# Substitutions in a minibinder against a tail fiber assembly protein

The starting design is a 64-residue helical minibinder that lies along a helix of its target, a tail fiber assembly protein from Enterobacteriaceae.

Target sequence: MPPGKQIGTLNGKPALIDIPQPTKKELIAIAEVKKSQLREKADGEISWRQDAVDADIATDEETSTLTQWKKYRVLLMRVDTSTAPDIEWPTPPAVQAR

Starting design: SSEERAIEAAARRAAADLKDDGEKLALLVRFEKRGLPGKMGRVVRAAVRVLRENGDLDGIEDDD

The predicted pose of the binder on its target:
């Protein structure tokens, strides 16, 4: 694939077209933003559940989910964005927080 | 809205994480100028706005 080109559509037909393609450095920068976004989400899910545990009013579900978010956050911090676009993102907990 | 707060919170986290990395800041400004779609585009635009407001893009946007 020539640099700065990709398969696209011109007049309804497949063609090589000029579309700016992100460089590896650009993909790394975007991956850093994604990492920050995911970390912010994890911090939010942890914070209120940790408060519930600290106040001794956490449900069993809240305690279990808290552990899952803490594990996820640790795995997330270990993500190496320099390998973009070949990054394996950890899977966040699937539960809906309350 | 809660989505707007989530985007704002993510953007502020990203700005704080990247404020000292001038090469990545320049790359984010370039992406922001492209008008990226979707949630990631909204987060990037918000992060660049925060960086600009804080003066963290001084010397990055020399043609402004």
């Amino acid at each position: 694939m020539p640099p700065g080109k990709q398969i696209g559509t011109l007049n309804g037909k497949p063609a090589l077209i000029d579309i700016p393609q992100p460089t590896k450095k650009e993909l790394i920068a975007i991956a850093e933003v994604k990492k920050s976004q995911l970390r912010e989400k994890a911090d939010g899910e942890i914070s209120w559940r940790q408060d519930a545990v600290d106040a001794d009013i956490a449900t069993d579900e809240e305690t279990s989910t808290l552990t899952q978010w803490k594990k996820y956050r640790v795995l997330l911090m270990r993500v190496d964005t320099s390998t973009a676009p070949d990054i394996e993102w950890p899977t966040p907990p699937a539960v809906q927080a309350r | 809205s809660s989505e707007e707060r989530a985007i704002e919170a993510a953007a502020r986290r990203a700005a704080a994480d990247l404020k000292d990395d001038g090469e990545k800041l320049a790359l984010l400004v370039r992406f922001e100028k492209r008008g990226l779609p979707g949630k990631m585009g909204r987060v990037v635009r918000a992060a660049v706005r925060v960086l600009r407001e804080n003066g963290d893009l001084d010397g990055i946007e020399d043609d402004d």

Binder helix 1 covers target E32 through D43, helix 2 covers target P22 through V33, and helix 3 reaches target V33 and K34. The middle of the interface is largely nonpolar, with salt bridges at both ends. All structures are computed, and every outcome comes from comparing predicted interfaces, with nothing measured. Residues belong to the binder unless identified as the target's.

## A14H and R30I

In the A14H/R30I variant, predicted recognition of the target is far poorer than in the starting design, the initial running best. A14 in helix 1 originally rests against target V33, and R30 in helix 2 forms a salt bridge with target E26. The candidate has no reliable binding position. Histidine may crowd the valine, and isoleucine cannot pair with glutamate, but these effects are not separated.

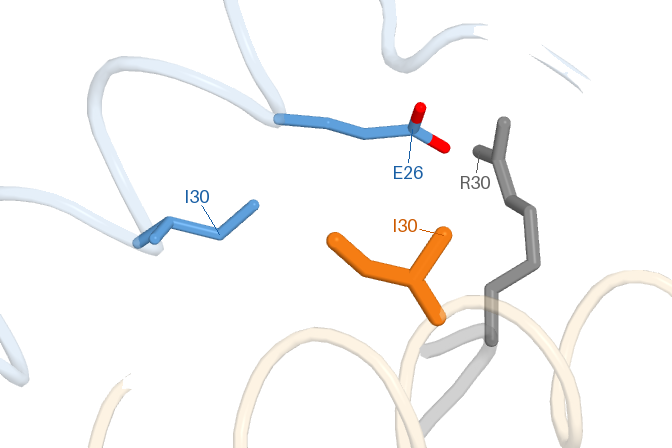
R30I near target E26 and I30, with the old side chain in gray, the new one in orange and target residues in blue. Dashes in these pictures mark polar contacts in a single prediction; the description keeps to bonds found in a majority of the models.

## E23K and L27V

Of the running best and the E23K/L27V variant, the better predicted binder is the running best, by a wide margin. In helix 2, E23 pairs with target K25, while L27 lies against target K25 and A29. The variant cannot be placed with confidence. Setting lysine opposite lysine plausibly turns attraction into repulsion, although the β-branched valine could also contribute.

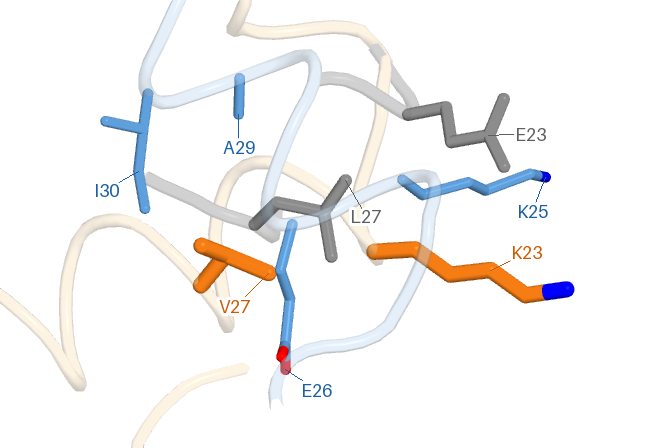
L27V and E23K beside target K25, E26, A29 and I30.

## E23Y and L27N

The E23Y/L27N variant's modelled binding greatly underperforms that of the running best. No dependable arrangement replaces the contacts of E23 and L27 with target K25 and A29. Tyrosine cannot form the salt bridge, and asparagine puts a polar amide where leucine packed, so the loss here needs no added like charge to account for it.

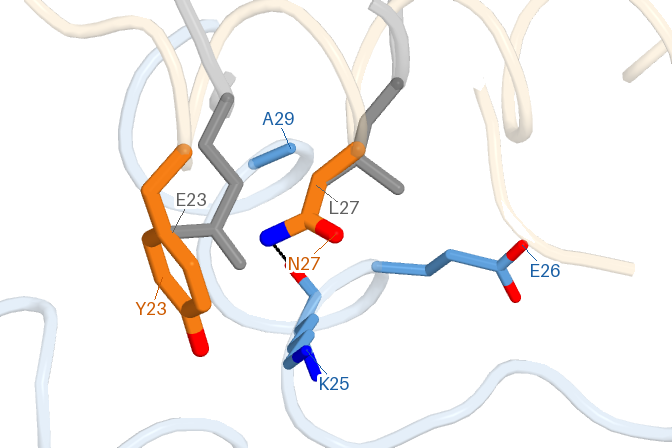
L27N and E23Y beside target K25, E26 and A29.

## A10T and M40Y

Applied to the running best, A10T with M40Y strongly disfavors predicted binding. A10 in helix 1 touches target Q37, and M40 in helix 3 lies across target V33 and K34. The candidate's position is uncertain. Both replacements add bulk, which suggests crowding at one site or both.

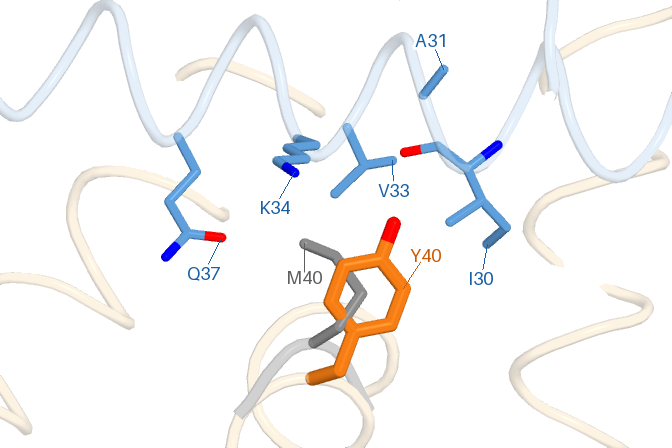
M40Y, overlaid on the earlier design's pose, near target I30, V33, K34 and Q37.

## F31S

In the F31S variant, predicted recognition of the target is improved over the running best. F31 in helix 2 contacts target P22, E26 and I30, whereas serine keeps only the contact with target I30. Its neighbors gain packing, R30 against target E26 and R34 against target P22. Removing the ring may let these arginines settle closer to the target. F31S is carried forward.

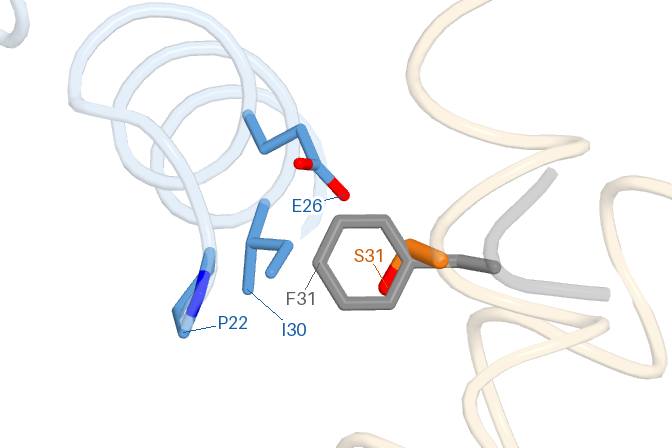
F31S with target P22, E26 and I30.

## R13Y and R34Y

Between the running best and the R13Y/R34Y variant, the running best is predicted to bind far better. R13 in helix 1 forms salt bridges with target E40 and D43. R34 in helix 2 pairs with target E26, touches target P20 and P22, and hydrogen-bonds to the backbone of target P20. The variant has no well-defined placement, probably because tyrosines cannot replace the charge pairs at either end of the interface.

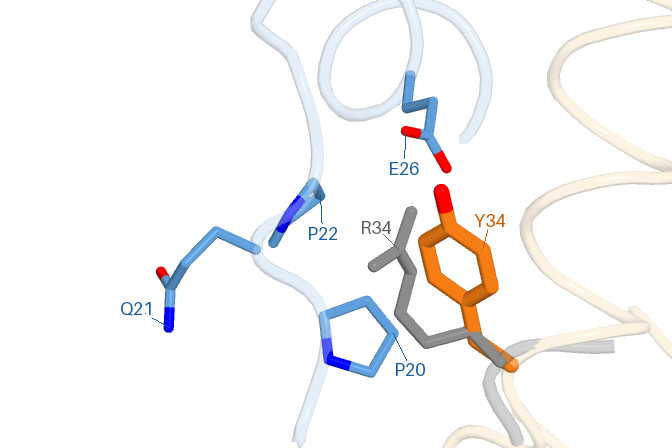
R34Y, overlaid on the earlier design's pose, with target P20, Q21, P22 and E26.

## R13L and S31T

The R13L/S31T variant's computed binding falls far below that of the running best. Beforehand, R13 engages target E40 and D43 and S31 touches target I30; afterward, no trustworthy complex emerges. Threonine adds only a methyl group, whereas leucine removes a charge, making R13L the likelier cause, though it is not tested alone.

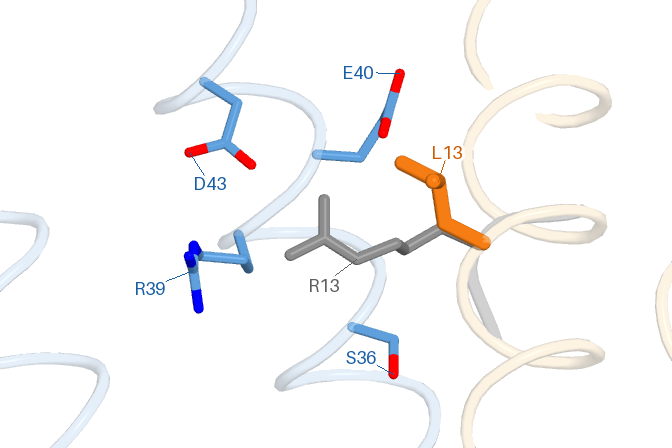
R13L, overlaid on the earlier design's pose, with target S36, R39, E40 and D43.

## A14S and R34S

Introduced into the running best, A14S with R34S is expected to disfavor binding sharply. A14 meets target V33, and R34 reaches target P20, P22 and E26, but the variant's contacts cannot be assigned. Serine may be too polar for the first site, and it lacks the length and charge of arginine at the second.

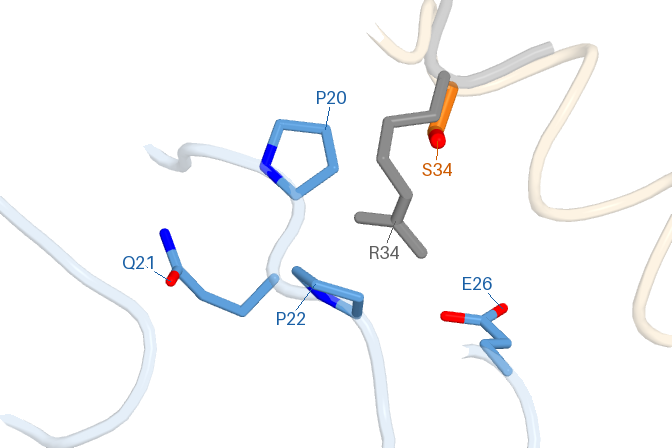
R34S with target P20, Q21, P22 and E26.

## L18F and R34K

In the L18F/R34K variant, modelled recognition is much poorer than in the running best. L18 in helix 1 ordinarily leans on target E32, while R34 links target E26 with the preceding loop. The candidate finds no convincing position even though its charge is conserved. Lysine may not reproduce arginine's hydrogen bonding, or the phenyl ring may fit poorly beside target E32.

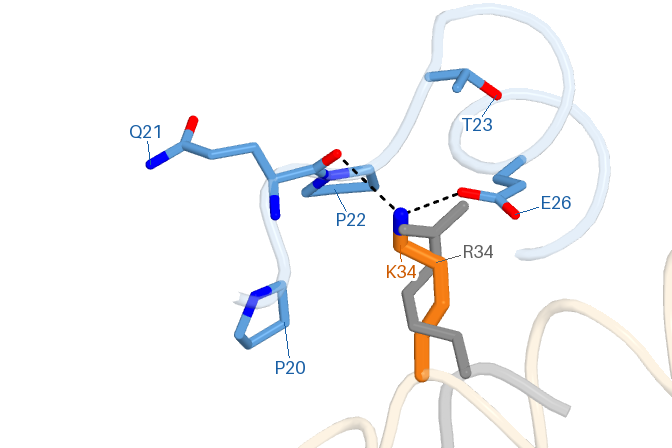
R34K with target P20, Q21, P22, T23 and E26.

## G22R and L27A

Of the running best and the G22R/L27A variant, the better predicted binder is the variant. Position 22 in helix 2 makes no lasting target contact as either residue, and A27 touches target K25 and E26, as L27 does in the running best. K24 loses its contact with target A29 but gains a salt bridge to target E32. R30 gains one to target E26, and R34 gains a hydrogen bond to the backbone of target Q21.

Alanine may allow helix 2 to seat better, and replacing glycine may stabilize that helix. Neither substitution can be credited alone, and both are carried forward.

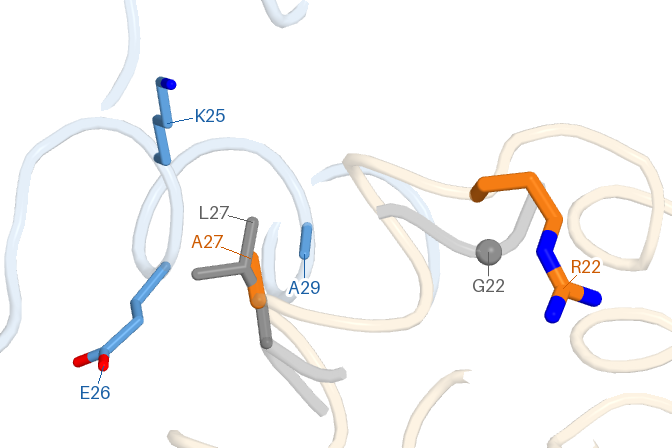
L27A and G22R, shown with target K25, E26 and A29.

## A10L and L36K

The A10L/L36K variant's predicted binding underperforms that of the running best by a large margin. A10 sits against target Q37, and the loop residue L36 covers target I30. The variant has no reliable placement. Leucine may be too large for position 10, while lysine at position 36 would bring a charge to a nonpolar surface.

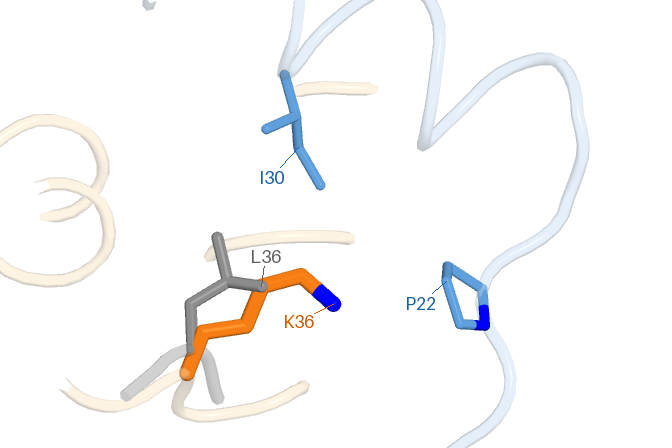
L36K, overlaid on the earlier design's pose, with target P22 and I30.

## R13Y and R34E

Applied to the running best, R13Y with R34E heavily disfavors computed binding. R13 normally pairs with target E40 and D43, and R34 with target E26. The variant adopts a different pose, in which Y13 meets target I30 and E34 pairs with target R39, close to the like charges of target E40 and D43. The rearrangement suggests that one or both arginines help orient the binder.

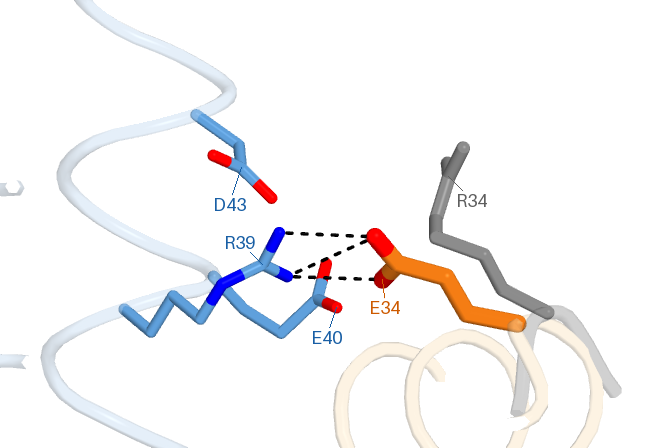
R34E with target R39, E40 and D43, with the old binder overlaid on the new pose.

## R30A and M40L

In the R30A/M40L variant, predicted recognition is about equal to that of the running best. A30 still touches target E26 but forms no salt bridge. L40 retains methionine's contacts with target V33 and K34 and adds target I30. E23 also gains packing against target K25, and V43 against target Q37. The added packing may offset the lost charge pair, or both substitutions may matter little. Neither is kept.

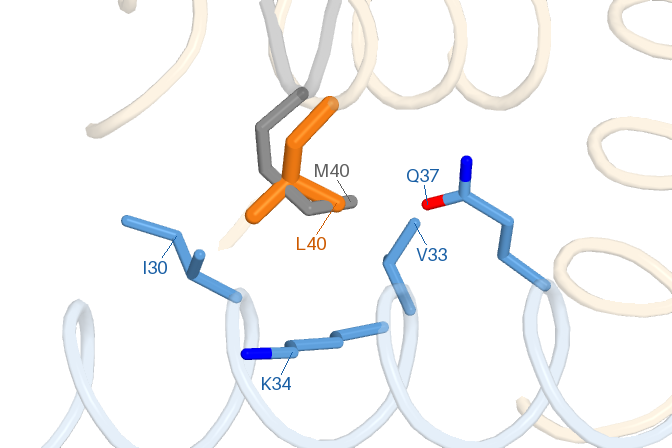
M40L with target I30, V33, K34 and Q37.

## L28M

Between the running best and the L28M variant, the running best is by far the better modelled binder. L28 in helix 2 spans target A29 and V33. Methionine retains only target V33, and neighboring A27 loses its contact with target E26. Since both side chains are nonpolar and similar in size, leucine's branched shape appears to matter at this central site.

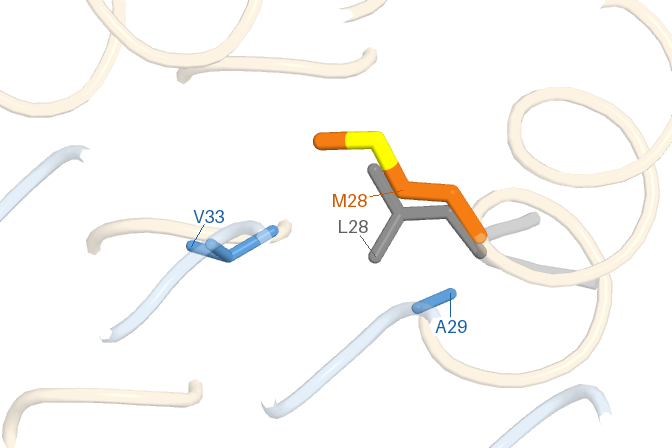
L28M with target A29 and V33.

## E23Q and L36N

The E23Q/L36N variant's expected binding trails far behind that of the running best. E23 pairs with target K25 and L36 shields target I30, whereas the candidate has no dependable interface. Glutamine keeps glutamate's shape without its charge, and asparagine is a poor partner for isoleucine. Either could account for the loss.

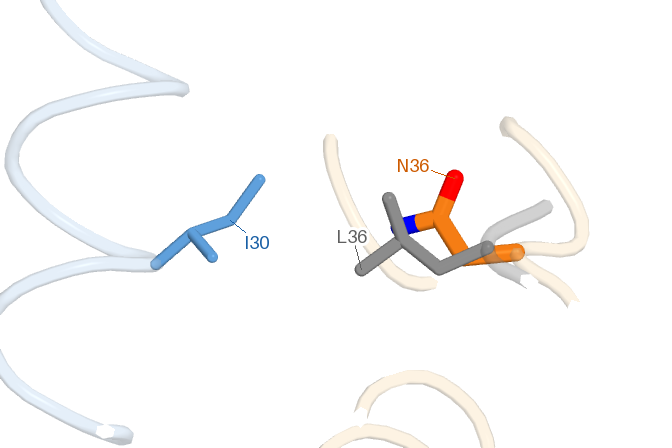
L36N, overlaid on the earlier design's pose, with target I30.

## S31V and K39E

Added to the running best, S31V with K39E favors predicted binding. V31 contacts target E26 and I30, as serine does, but offers a nonpolar surface that plausibly suits the isoleucine better. In helix 3, K39 only grazes target Q37, whereas E39 forms a hydrogen bond with it. R34 loses its hydrogen bond to the backbone of target Q21. The gain cannot be assigned to either substitution, and both are carried forward.

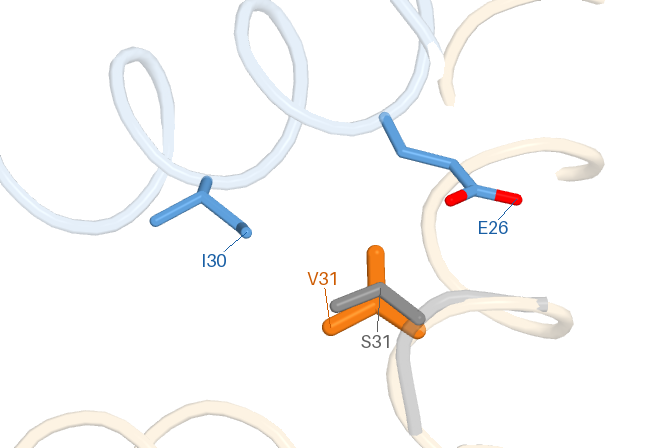
S31V with target E26 and I30.

## L28W

In the L28W variant, computed recognition is far poorer than in the running best. Leucine fits against target A29 and V33, but with tryptophan the binder cannot be positioned reliably. The indole ring is probably too large for the space. Together with L28M, this suggests that hydrophobicity alone is not enough at position 28.

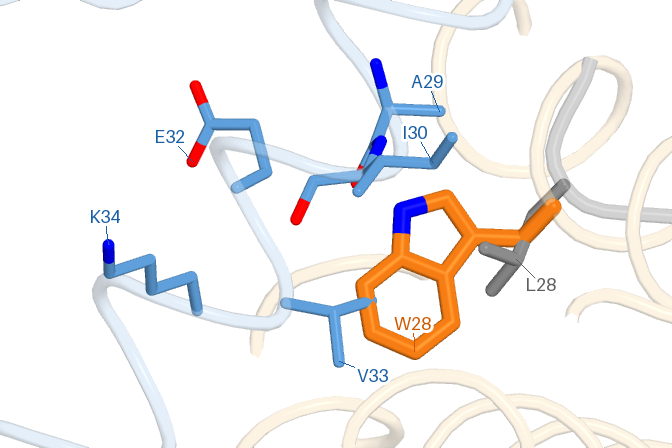
L28W, overlaid on the earlier design's pose, with target A29, I30, E32, V33 and K34.

## A9N

Of the running best and the A9N variant, neither is predicted to be the clearly better binder. Alanine and asparagine at this helix 1 position both rest against target E40. The site lies near the edge of the interface, where a polar amide can presumably remain solvated. A9N is not kept.

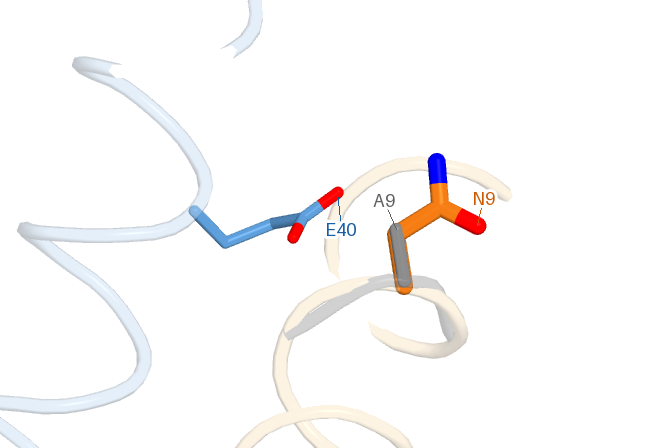
A9N with target E40.

## G22R, L27A, F31V and K39E together

The best design overall carries G22R, L27A, F31V (by way of serine) and K39E. It is predicted to bind far better than the starting design, and its interface is modelled with confidence.

Final design: SSEERAIEAAARRAAADLKDDREKLAALVRVEKRGLPGEMGRVVRAAVRVLRENGDLDGIEDDD

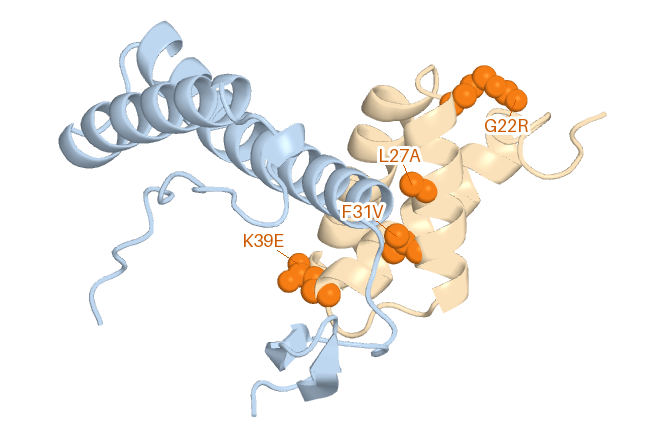
The final complex, with the target in pale blue, the binder in pale orange and the side chains that differ from the start as orange spheres.

The predictions favor a closely fitted nonpolar center over target A29, I30 and V33, supplied by A14, L28, V31, L36, M40, V43 and V44. Single substitutions give the clearest evidence: leucine is much preferred to methionine or tryptophan at position 28, and serine is preferred to phenylalanine at position 31. Valine at 31, alanine at 27 and arginine at the noncontacting position 22 are supported only as members of pairs.

Around that center, the predictions favor complementary charges: R13 against target E40 and D43, E23 against target K25, K24 against target E32, and R34 against target E26. D17 engages target S36 and R39, and E39 hydrogen-bonds to target Q37. Every candidate that replaces R13, E23 or R34 fares far worse, although each also carries a second substitution. By contrast, A9N and the R30A/M40L pair are tolerated.

The changes to avoid, on these predictions, are removing or reversing the charges at positions 13, 23 and 34, and reshaping position 28. Paired substitutions also caution against added bulk at positions 10, 14 and 40, and against polar side chains at positions 14 and 36.